# Nanobody mutations against a PARP-type domain-containing protein

The target is a PARP-type domain-containing protein from a Candidatus Rokubacteria bacterium.

Target sequence: MDTQALRILIRKKIRKKLDDGSLPHGSASTVWWSPGDGETCDACGMTITKGQLLMDGAARVGRGDWSVQFHVACFEVWNEERRTRKTA

Starting nanobody, numbered sequentially along its chain: EVQLVESGGGLVRAGGSLRLSCAASLRPSISSDYQMGWFRQDPGKEREFVAAIRWTGGSTSYPDSVKGRFTISKDNARNAVYLQMNNLKPEDTAVYYCAVLAFDRDVNDFLVYWGQGTQVTVSS

This is the structural model for those sequences.
């Protein structure tokens, strides 16, 4: 799957998860780069491998934080989509 | 305005060395506790993590594919990062991108900022 097709698929998954409440709409309060070590990406559901970088963070939900782990590309798409979409 | 300008790419024979530089111009809204790093990309593929450094404290990270051969370092005075690449292999051929992960108070979000990239070609 080429990069453009992969980005379209990721965006569709993220939109669905935002709409059904599986991903937070709030801004990230902290974010770090960490080396991947087999984590499951919260956006696309695929593995974040040792050759990849993990966006390790927390998004605000009320007064608490919702822990998130994303591929770098998935984080960027989530950030774009959450800013423009209403909660379902 | 945020600008990342890479330099130091070029053609080198296998076993050689190159040093990449990235000068960062960050606007005042960017939080001072940010991270910089290097990624590389072959055409049609996703960007691959190469090296990262936390600006505060200076802790570094590398994938196994470059560990021991590549070193990221920073220069606080110049607001720059460097990637020293030793014992280069043809597999290291790629466009190398500088990146910054930072909180931007004007956007009220964490963002990744990307440079334009610099070509590194390692011939056998």
């Amino acid at each position: 799957m080429d990069t453009q097709a992969l980005r379209i698929l990721i965006r569709k998954k993220i939109r669905k998860k935002l709409d059904d409440g599986s991903l937070p709409h709030g801004s990230a309060s902290t974010v770090w780069w960490s080396p991947g070590d087999g984590e499951t990406c919260d956006a696309c559901g695929m593995t974040i491998t040792k050759g990849q970088l993990l966006m390790d963070g927390a998004a605000r939900v009320g007064r608490g934080d919702w822990s998130v782990q994303f591929h770098v590309a998935c984080f960027e798409v989530w950030n774009e989509e959450r800013r423009t979409r209403k909660t379902a | 305005e945020v600008q990342l300008v890479e330099s130091g790419g070029g053609l080198v024979r296998a076993g050689g060395s190159l040093r990449l530089s990235c000068a960062a111009s960050l606007r005042p809204s960017i939080s001072s506790d940010y991270q910089m790093g290097w990624f590389r990309q072959d055409p049609g593929k996703e960007r691959e993590f190469v090296a990262a450094i936390r600006w505060t404290g200076g802790s570094t990270s590398y994938p196994d594919s470059v560990k021991g051969r590549f070193t990221i370092s920073k220069d606080n005075a110049r607001n720059a990062v460097y990637l020293q690449m030793n014992n280069l292999k043809p597999e290291d051929t790629a466009v190398y991108y500088c990146a910054v992960l930072a909180f931007d108070r004007d956007v009220n979000d964490f963002l990744v900022y990307w440079g334009q990239g610099t070509q590194v070609t390692v011939s056998s």

All structures and effects described here are computed predictions, and none has been checked by experiment.

## F110A and V112I

With F110A and V112I in CDR3, the modelled interaction gets stronger. A110 gives up the phenylalanine's contacts with target S29 and T30, keeps those with A28, V31 and N79, and adds a backbone hydrogen bond to A28. Whereas V112 rests on target W33, the longer isoleucine reaches M55, F75 and E76. Binder D33 and F103 also meet target W32 and S29, respectively. Less bulk at 110 and more at 112 may seat the loop better, and this variant becomes the incumbent.

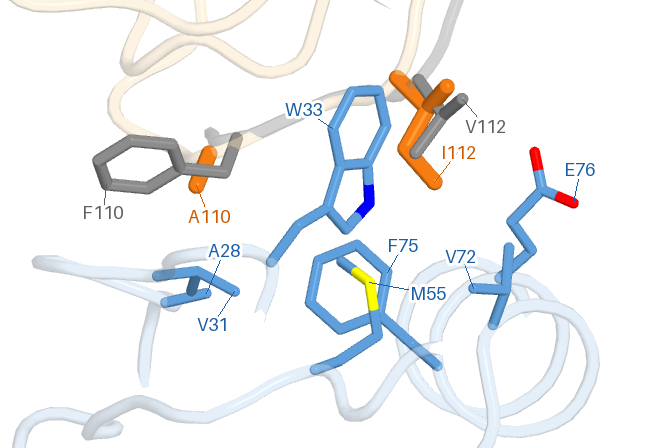
F110A and V112I near target A28, V31, W33, M55, F75 and E76, with old side chains gray, new ones orange and target residues blue. The close-ups each come from a single predicted structure, whose polar contacts are dashed; the text counts only contacts that most of the models share.

## D33N and F103T

Combining D33N in CDR1 with F103T in CDR3 gives a design expected to be a weaker binder. N33 hardly reaches target W32, against which the aspartate packs. T103 replaces packing on target S29 with a hydrogen bond to its backbone, which apparently does not compensate. Neither mutation is kept.

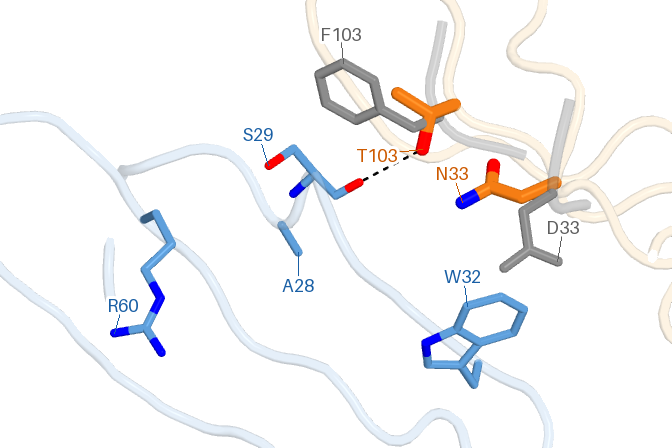
F103T and D33N with target A28, S29, W32 and R60.

## A52I and S61I

The modelled interface improves when CDR2 receives A52I and S61I. The original small side chains only graze target W33 and P35, whereas I52 packs against W33 and L53, and I61 against S34 and P35. Binder framework residue F49 also gains contact with target G51 and Q52. The isoleucines probably fill vacant space over a largely hydrophobic patch, and both pass into the new incumbent.

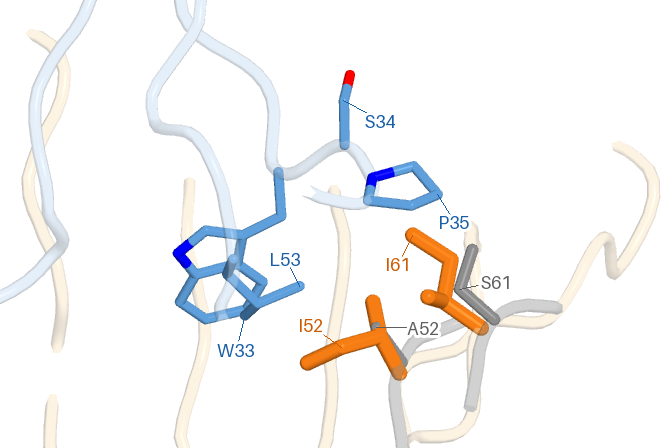
S61I and A52I beside target W33, S34, P35 and L53.

## I61S and A110Y

Reverting through I61S while adding A110Y makes the modelled interaction weaker. S61 touches target P35 but no longer S34. Y110 reaches target T30 but loses the backbone hydrogen bond to A28, and nearby binder N108 loses its own to target S27. A large ring may displace CDR3, although the reversion could also contribute. The incumbent stands.

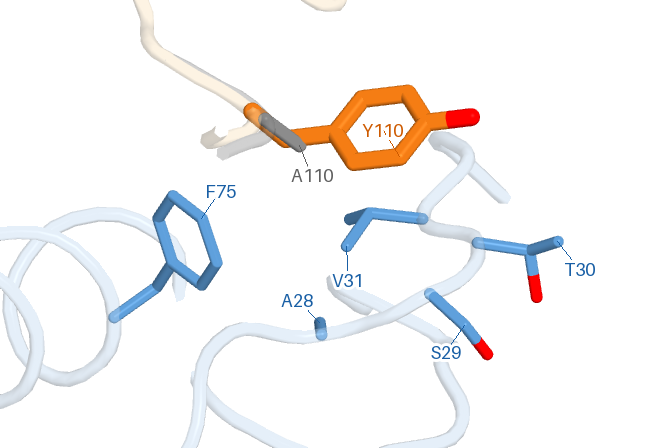
A110Y among target A28, S29, T30, V31 and F75.

## I61N and V107A

I61N and V107A leave the modelled interface about as good as the incumbent's, and are not adopted. N61 retains contact with target P35 but not S34, suggesting that the S34 contact is dispensable. In CDR3, V107 only brushes target R83, so little is lost when alanine makes no stable contact.

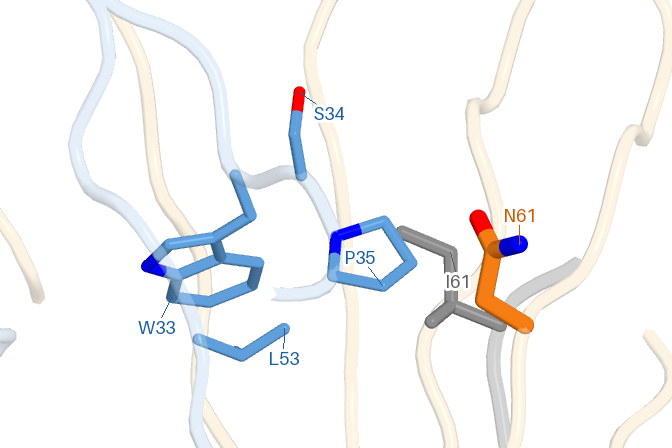
I61N with target W33, S34, P35 and L53.

## F103M and D109I

The variant carrying F103M and D109I in CDR3 is expected to bind about as well as the incumbent, which stays. Methionine takes over the packing on target S29. I109 lies against target S27, giving up the aspartate's salt bridges to R82 and R83 and its hydrogen bond to the A28 backbone. The contacts do not explain why these losses cost so little.

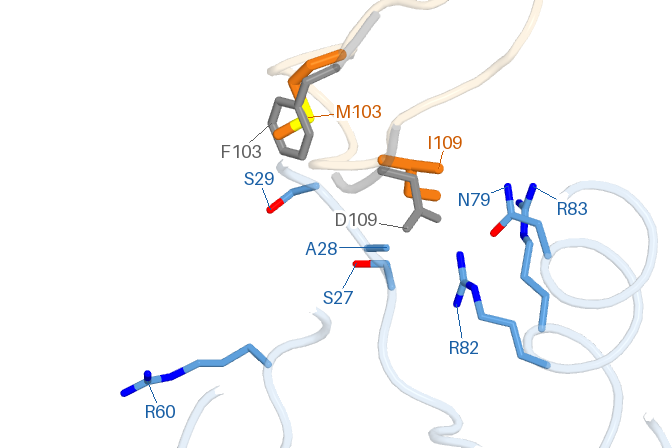
D109I and F103M near target S27, A28, S29, R82 and R83.

## I52R and L101Y

With I52R and the CDR3 mutation L101Y, the modelled interface deteriorates sharply. R52 keeps contact with target W33 but loses L53, placing a charge where a hydrophobic side chain sat. Y101 gains target F75 at the expense of W32, and binder A110 lets go of target V31. Either larger residue could disrupt the central packing, and both are discarded.

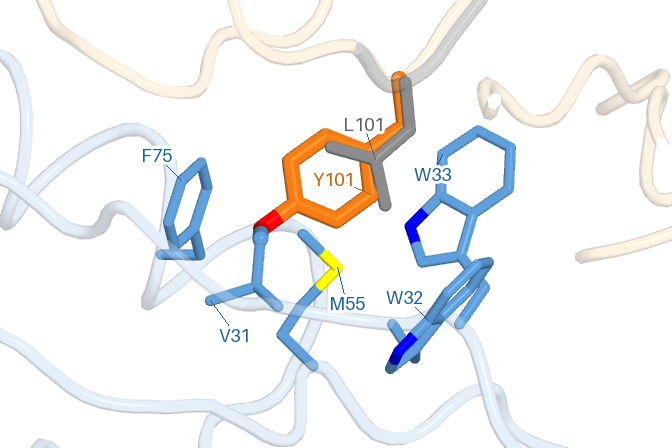
L101Y against target V31, W32, W33, M55 and F75.

## D33T and D109P

D33T together with D109P yields a weaker modelled interaction and is rejected. T33 scarcely touches target W32. P109 packs on target S27 but cannot pair with R82 or R83, and the backbone hydrogen bonds from binder N108 and A110 to target S27 and N79 disappear. Since the earlier D109I variant tolerates losing the charge, proline's rigid backbone or the loosened W32 contact is the likelier cause.

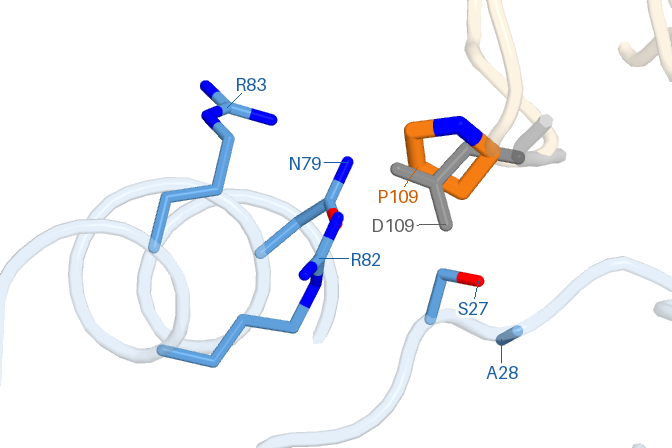
D109P with target S27, A28, N79, R82 and R83.

## I52V and R54Q

The modelled interaction is essentially unchanged by I52V and R54Q in CDR2. Valine covers target W33 and L53 as isoleucine does, and glutamine replaces arginine against W32. A smaller branched hydrophobe thus seems sufficient at 52, and a positive charge unnecessary at 54. The incumbent remains.

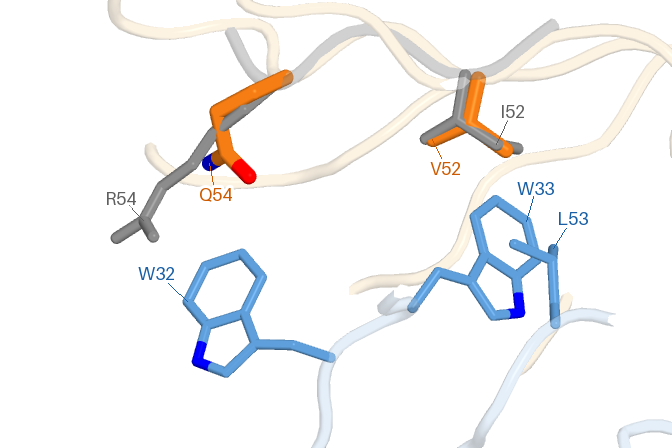
I52V and R54Q beside target W32, W33 and L53.

## R54K and L111Y

Pairing R54K with L111Y in CDR3 makes no clear difference to the modelled interface. K54 loses steady contact with the target, including W32. Y111 packs against target R83, which leucine only skims, and binder A110 gains a backbone hydrogen bond to that arginine. Gain and loss may cancel, and neither mutation is carried forward.

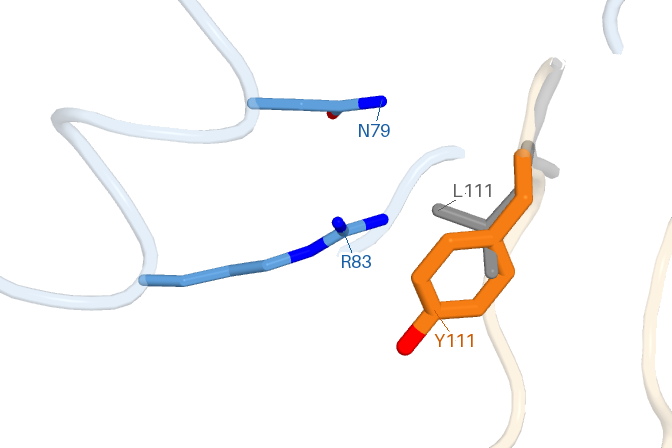
L111Y next to target N79 and R83.

## M36V and A99L

M36V in CDR1 and A99L in CDR3 produce what is expected to be a weaker binder. Position 36 stays at the fringe of target W33, while L99 packs against that tryptophan as alanine hardly does. However, binder framework residues F39 and E46 lose target W33 and L6, respectively. The leucine may crowd out existing packing, and the variant is dropped.

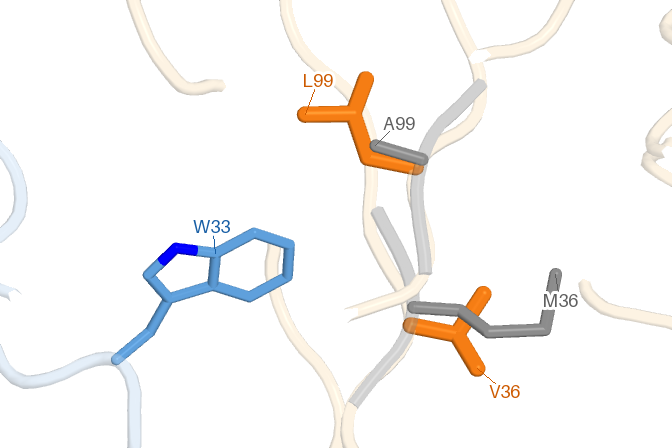
A99L and M36V around target W33.

## F103E and D109E

With F103E and D109E, the modelled interaction holds at about the same strength. E103 still packs on target S29 and adds a hydrogen bond to the T30 backbone. E109 preserves the salt bridges to target R82 and R83 but exchanges the A28 hydrogen bond for packing on S27, while binder A110 loses its bond to target N79. These trades appear balanced, and the incumbent is retained.

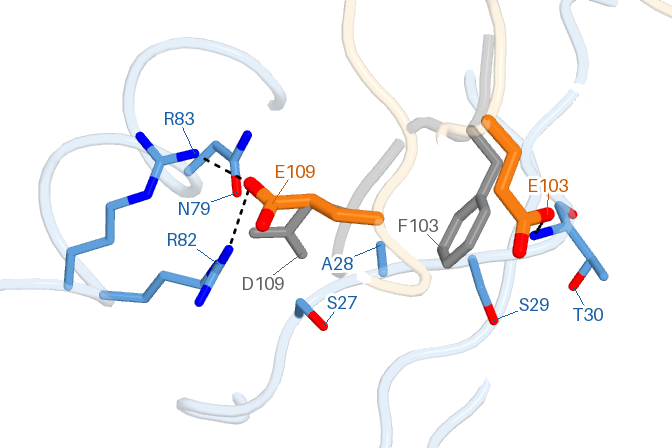
D109E and F103E with target S27, S29, T30, R82 and R83.

## Y34L and I61M

Y34L in CDR1 and I61M leave the modelled interface neither better nor worse, so the incumbent continues. Tyrosine and leucine at 34 are both marginal to target W32. The flexible M61 adds target W33 to its contacts with S34 and P35, while binder E46 loses target L6. Broader coverage from 61 brings no evident net benefit here.

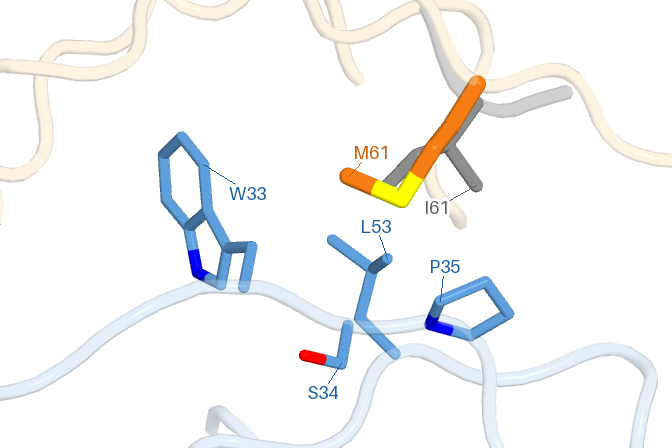
I61M over target W33, S34, P35 and L53.

## Q35H and A110M

The modelled interface deteriorates with Q35H in CDR1 and A110M. Q35 packs on target W32 and W33 and hydrogen bonds to the W33 backbone, whereas histidine keeps only the W33 packing. M110, like the other large residues at this position, lacks the backbone bond to target A28. Either lost bond could account for the result, and both mutations are set aside.

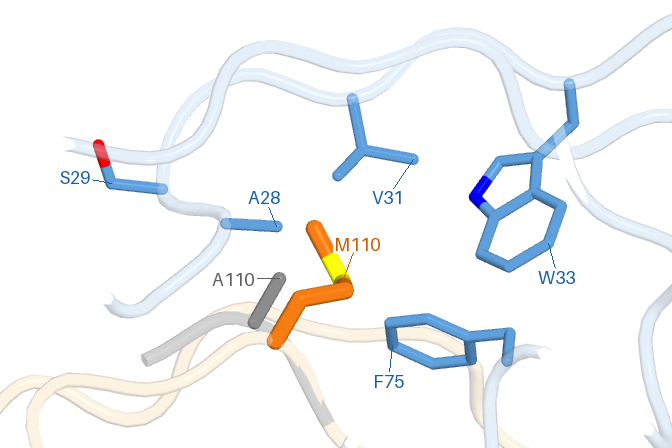
A110M among target A28, S29, V31, W33 and F75.

## R54Q and D109E

Brought together, R54Q and D109E give a design expected to be a stronger binder, and it becomes the incumbent. Q54 maintains packing on target W32. E109 keeps the salt bridges to R82 and R83 and contacts S27 in place of A28. Binder N108 switches its backbone hydrogen bond from target S27 to R60, while A110 loses its bond to N79.

Each mutation has already appeared in a neutral variant with a different partner, so neither can take sole credit. Removing a positive charge and lengthening an acidic side chain may jointly suit this arginine-bearing surface.

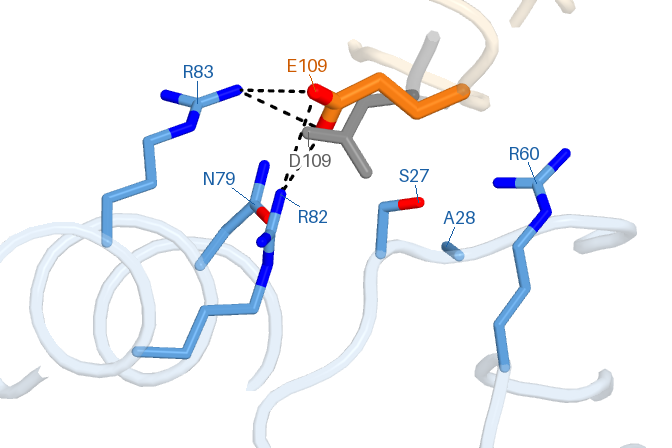
D109E near target S27, A28, R60, N79, R82 and R83.

## Y34D and L101M

Introducing Y34D and L101M makes the modelled interaction weaker, and the incumbent is kept. D34 loses even the tyrosine's slight contact with target W32. M101 holds on to target V31, W33 and M55 but releases W32, as does binder D33. Added packing from binder A110 and W114 apparently fails to offset this retreat from the tryptophan.

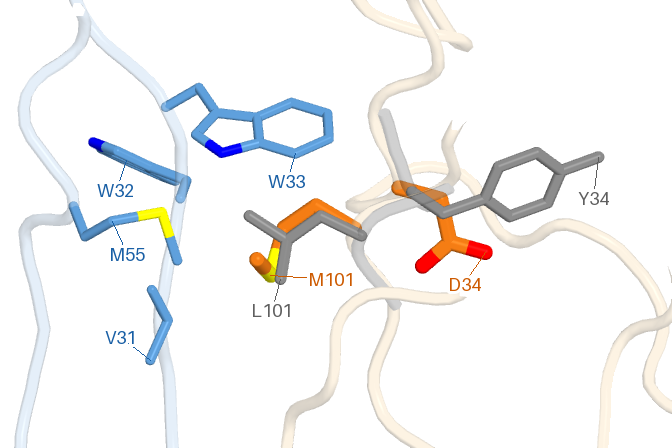
L101M and Y34D with target V31, W32, W33 and M55.

## I52S and I61A

The I52S and I61A variant is expected to be a much weaker binder and is rejected. S52 loses target L53 and barely reaches W33, A61 retains only P35, and binder F49 comes away from target G51 and Q52. Because an earlier variant tolerates the loss of S34 contact at 61, the missing hydrophobic bulk at 52 is the more plausible cause.

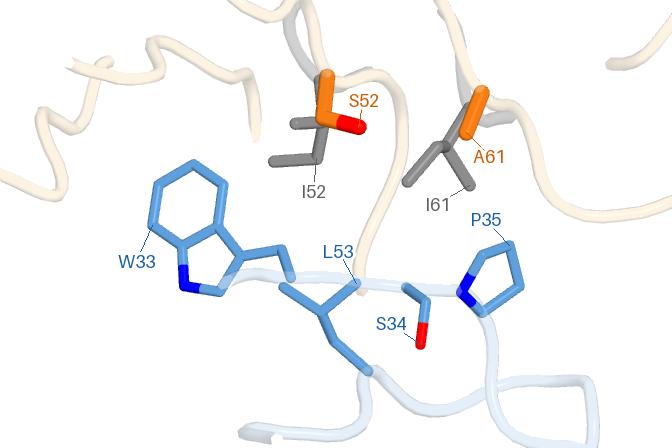
I61A and I52S beside target W33, S34, P35 and L53.

## Q35Y and E109V

Under Q35Y and E109V, the modelled interaction gets far weaker. Y35 packs on target W33 but loses its backbone hydrogen bond and the contact with W32, from which binder D33 and Q54 also withdraw. V109 forms no salt bridges to target R82 and R83, and binder N108 returns from target R60 to S27. Given the neutral D109I variant, disruption around W32 may matter more than the lost charge. Neither mutation is retained.

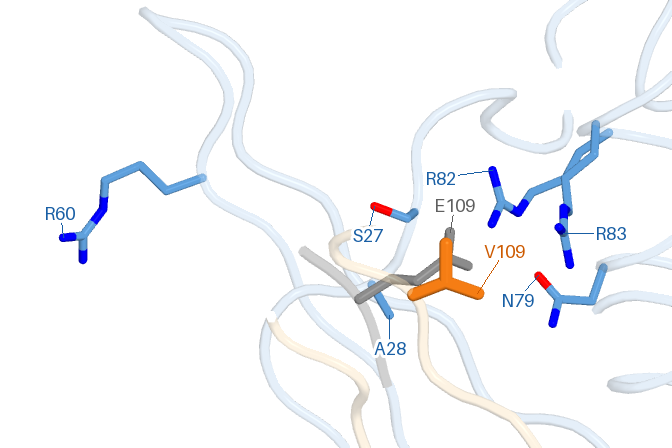
E109V with target S27, A28, R60, N79, R82 and R83.

## The final design

The best design overall carries A52I, R54Q, S61I, D109E, F110A and V112I. It is expected to be a much stronger binder than the starting nanobody, and its interface is predicted with confidence.

Final sequence: EVQLVESGGGLVRAGGSLRLSCAASLRPSISSDYQMGWFRQDPGKEREFVAIIQWTGGSTIYPDSVKGRFTISKDNARNAVYLQMNNLKPEDTAVYYCAVLAFDRDVNEALIYWGQGTQVTVSS

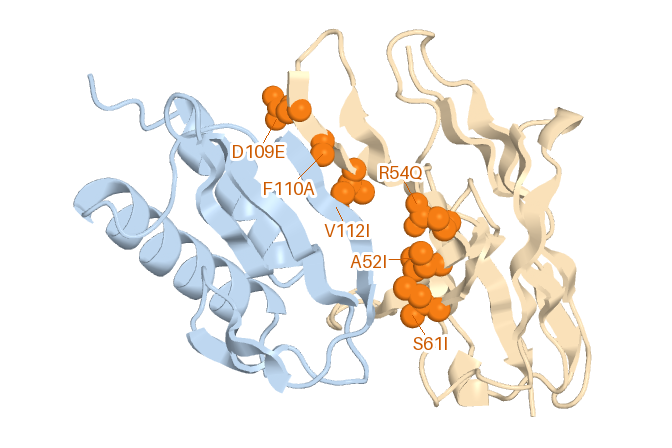
The final complex, with the target pale blue, the binder pale orange and side chains that differ from the start shown as orange spheres.

## What the target wants from a binder

The predictions favor close packing around target W32, W33, L53 and M55, although the paired mutations make individual assignments inferences. The binder does best with a branched hydrophobe, isoleucine or valine, at 52, leucine at 101, and isoleucine at 112, reaching toward target F75. Glutamine at 35 supplies both packing and a hydrogen bond to the target W33 backbone, with D33 and Q54 also resting on W32. Framework F39 and F49 extend the hydrophobic contact, and W114 hydrogen bonds to target E76.

In CDR3, the predictions favor alanine at 110, whose backbone pairs with target A28. Glutamate at 109, alongside Q54, pairs with target R82 and R83, though these salt bridges do not appear indispensable. Position 61 accepts isoleucine, methionine or asparagine over target P35, and 103 accepts phenylalanine, methionine or glutamate against target S29.

The changes to avoid, on this modelled evidence, are arginine or serine at 52, large side chains at 110, aromatic replacements at 35, extra bulk at 99, proline at 109, and mutations that draw binder D33 or L101 away from target W32.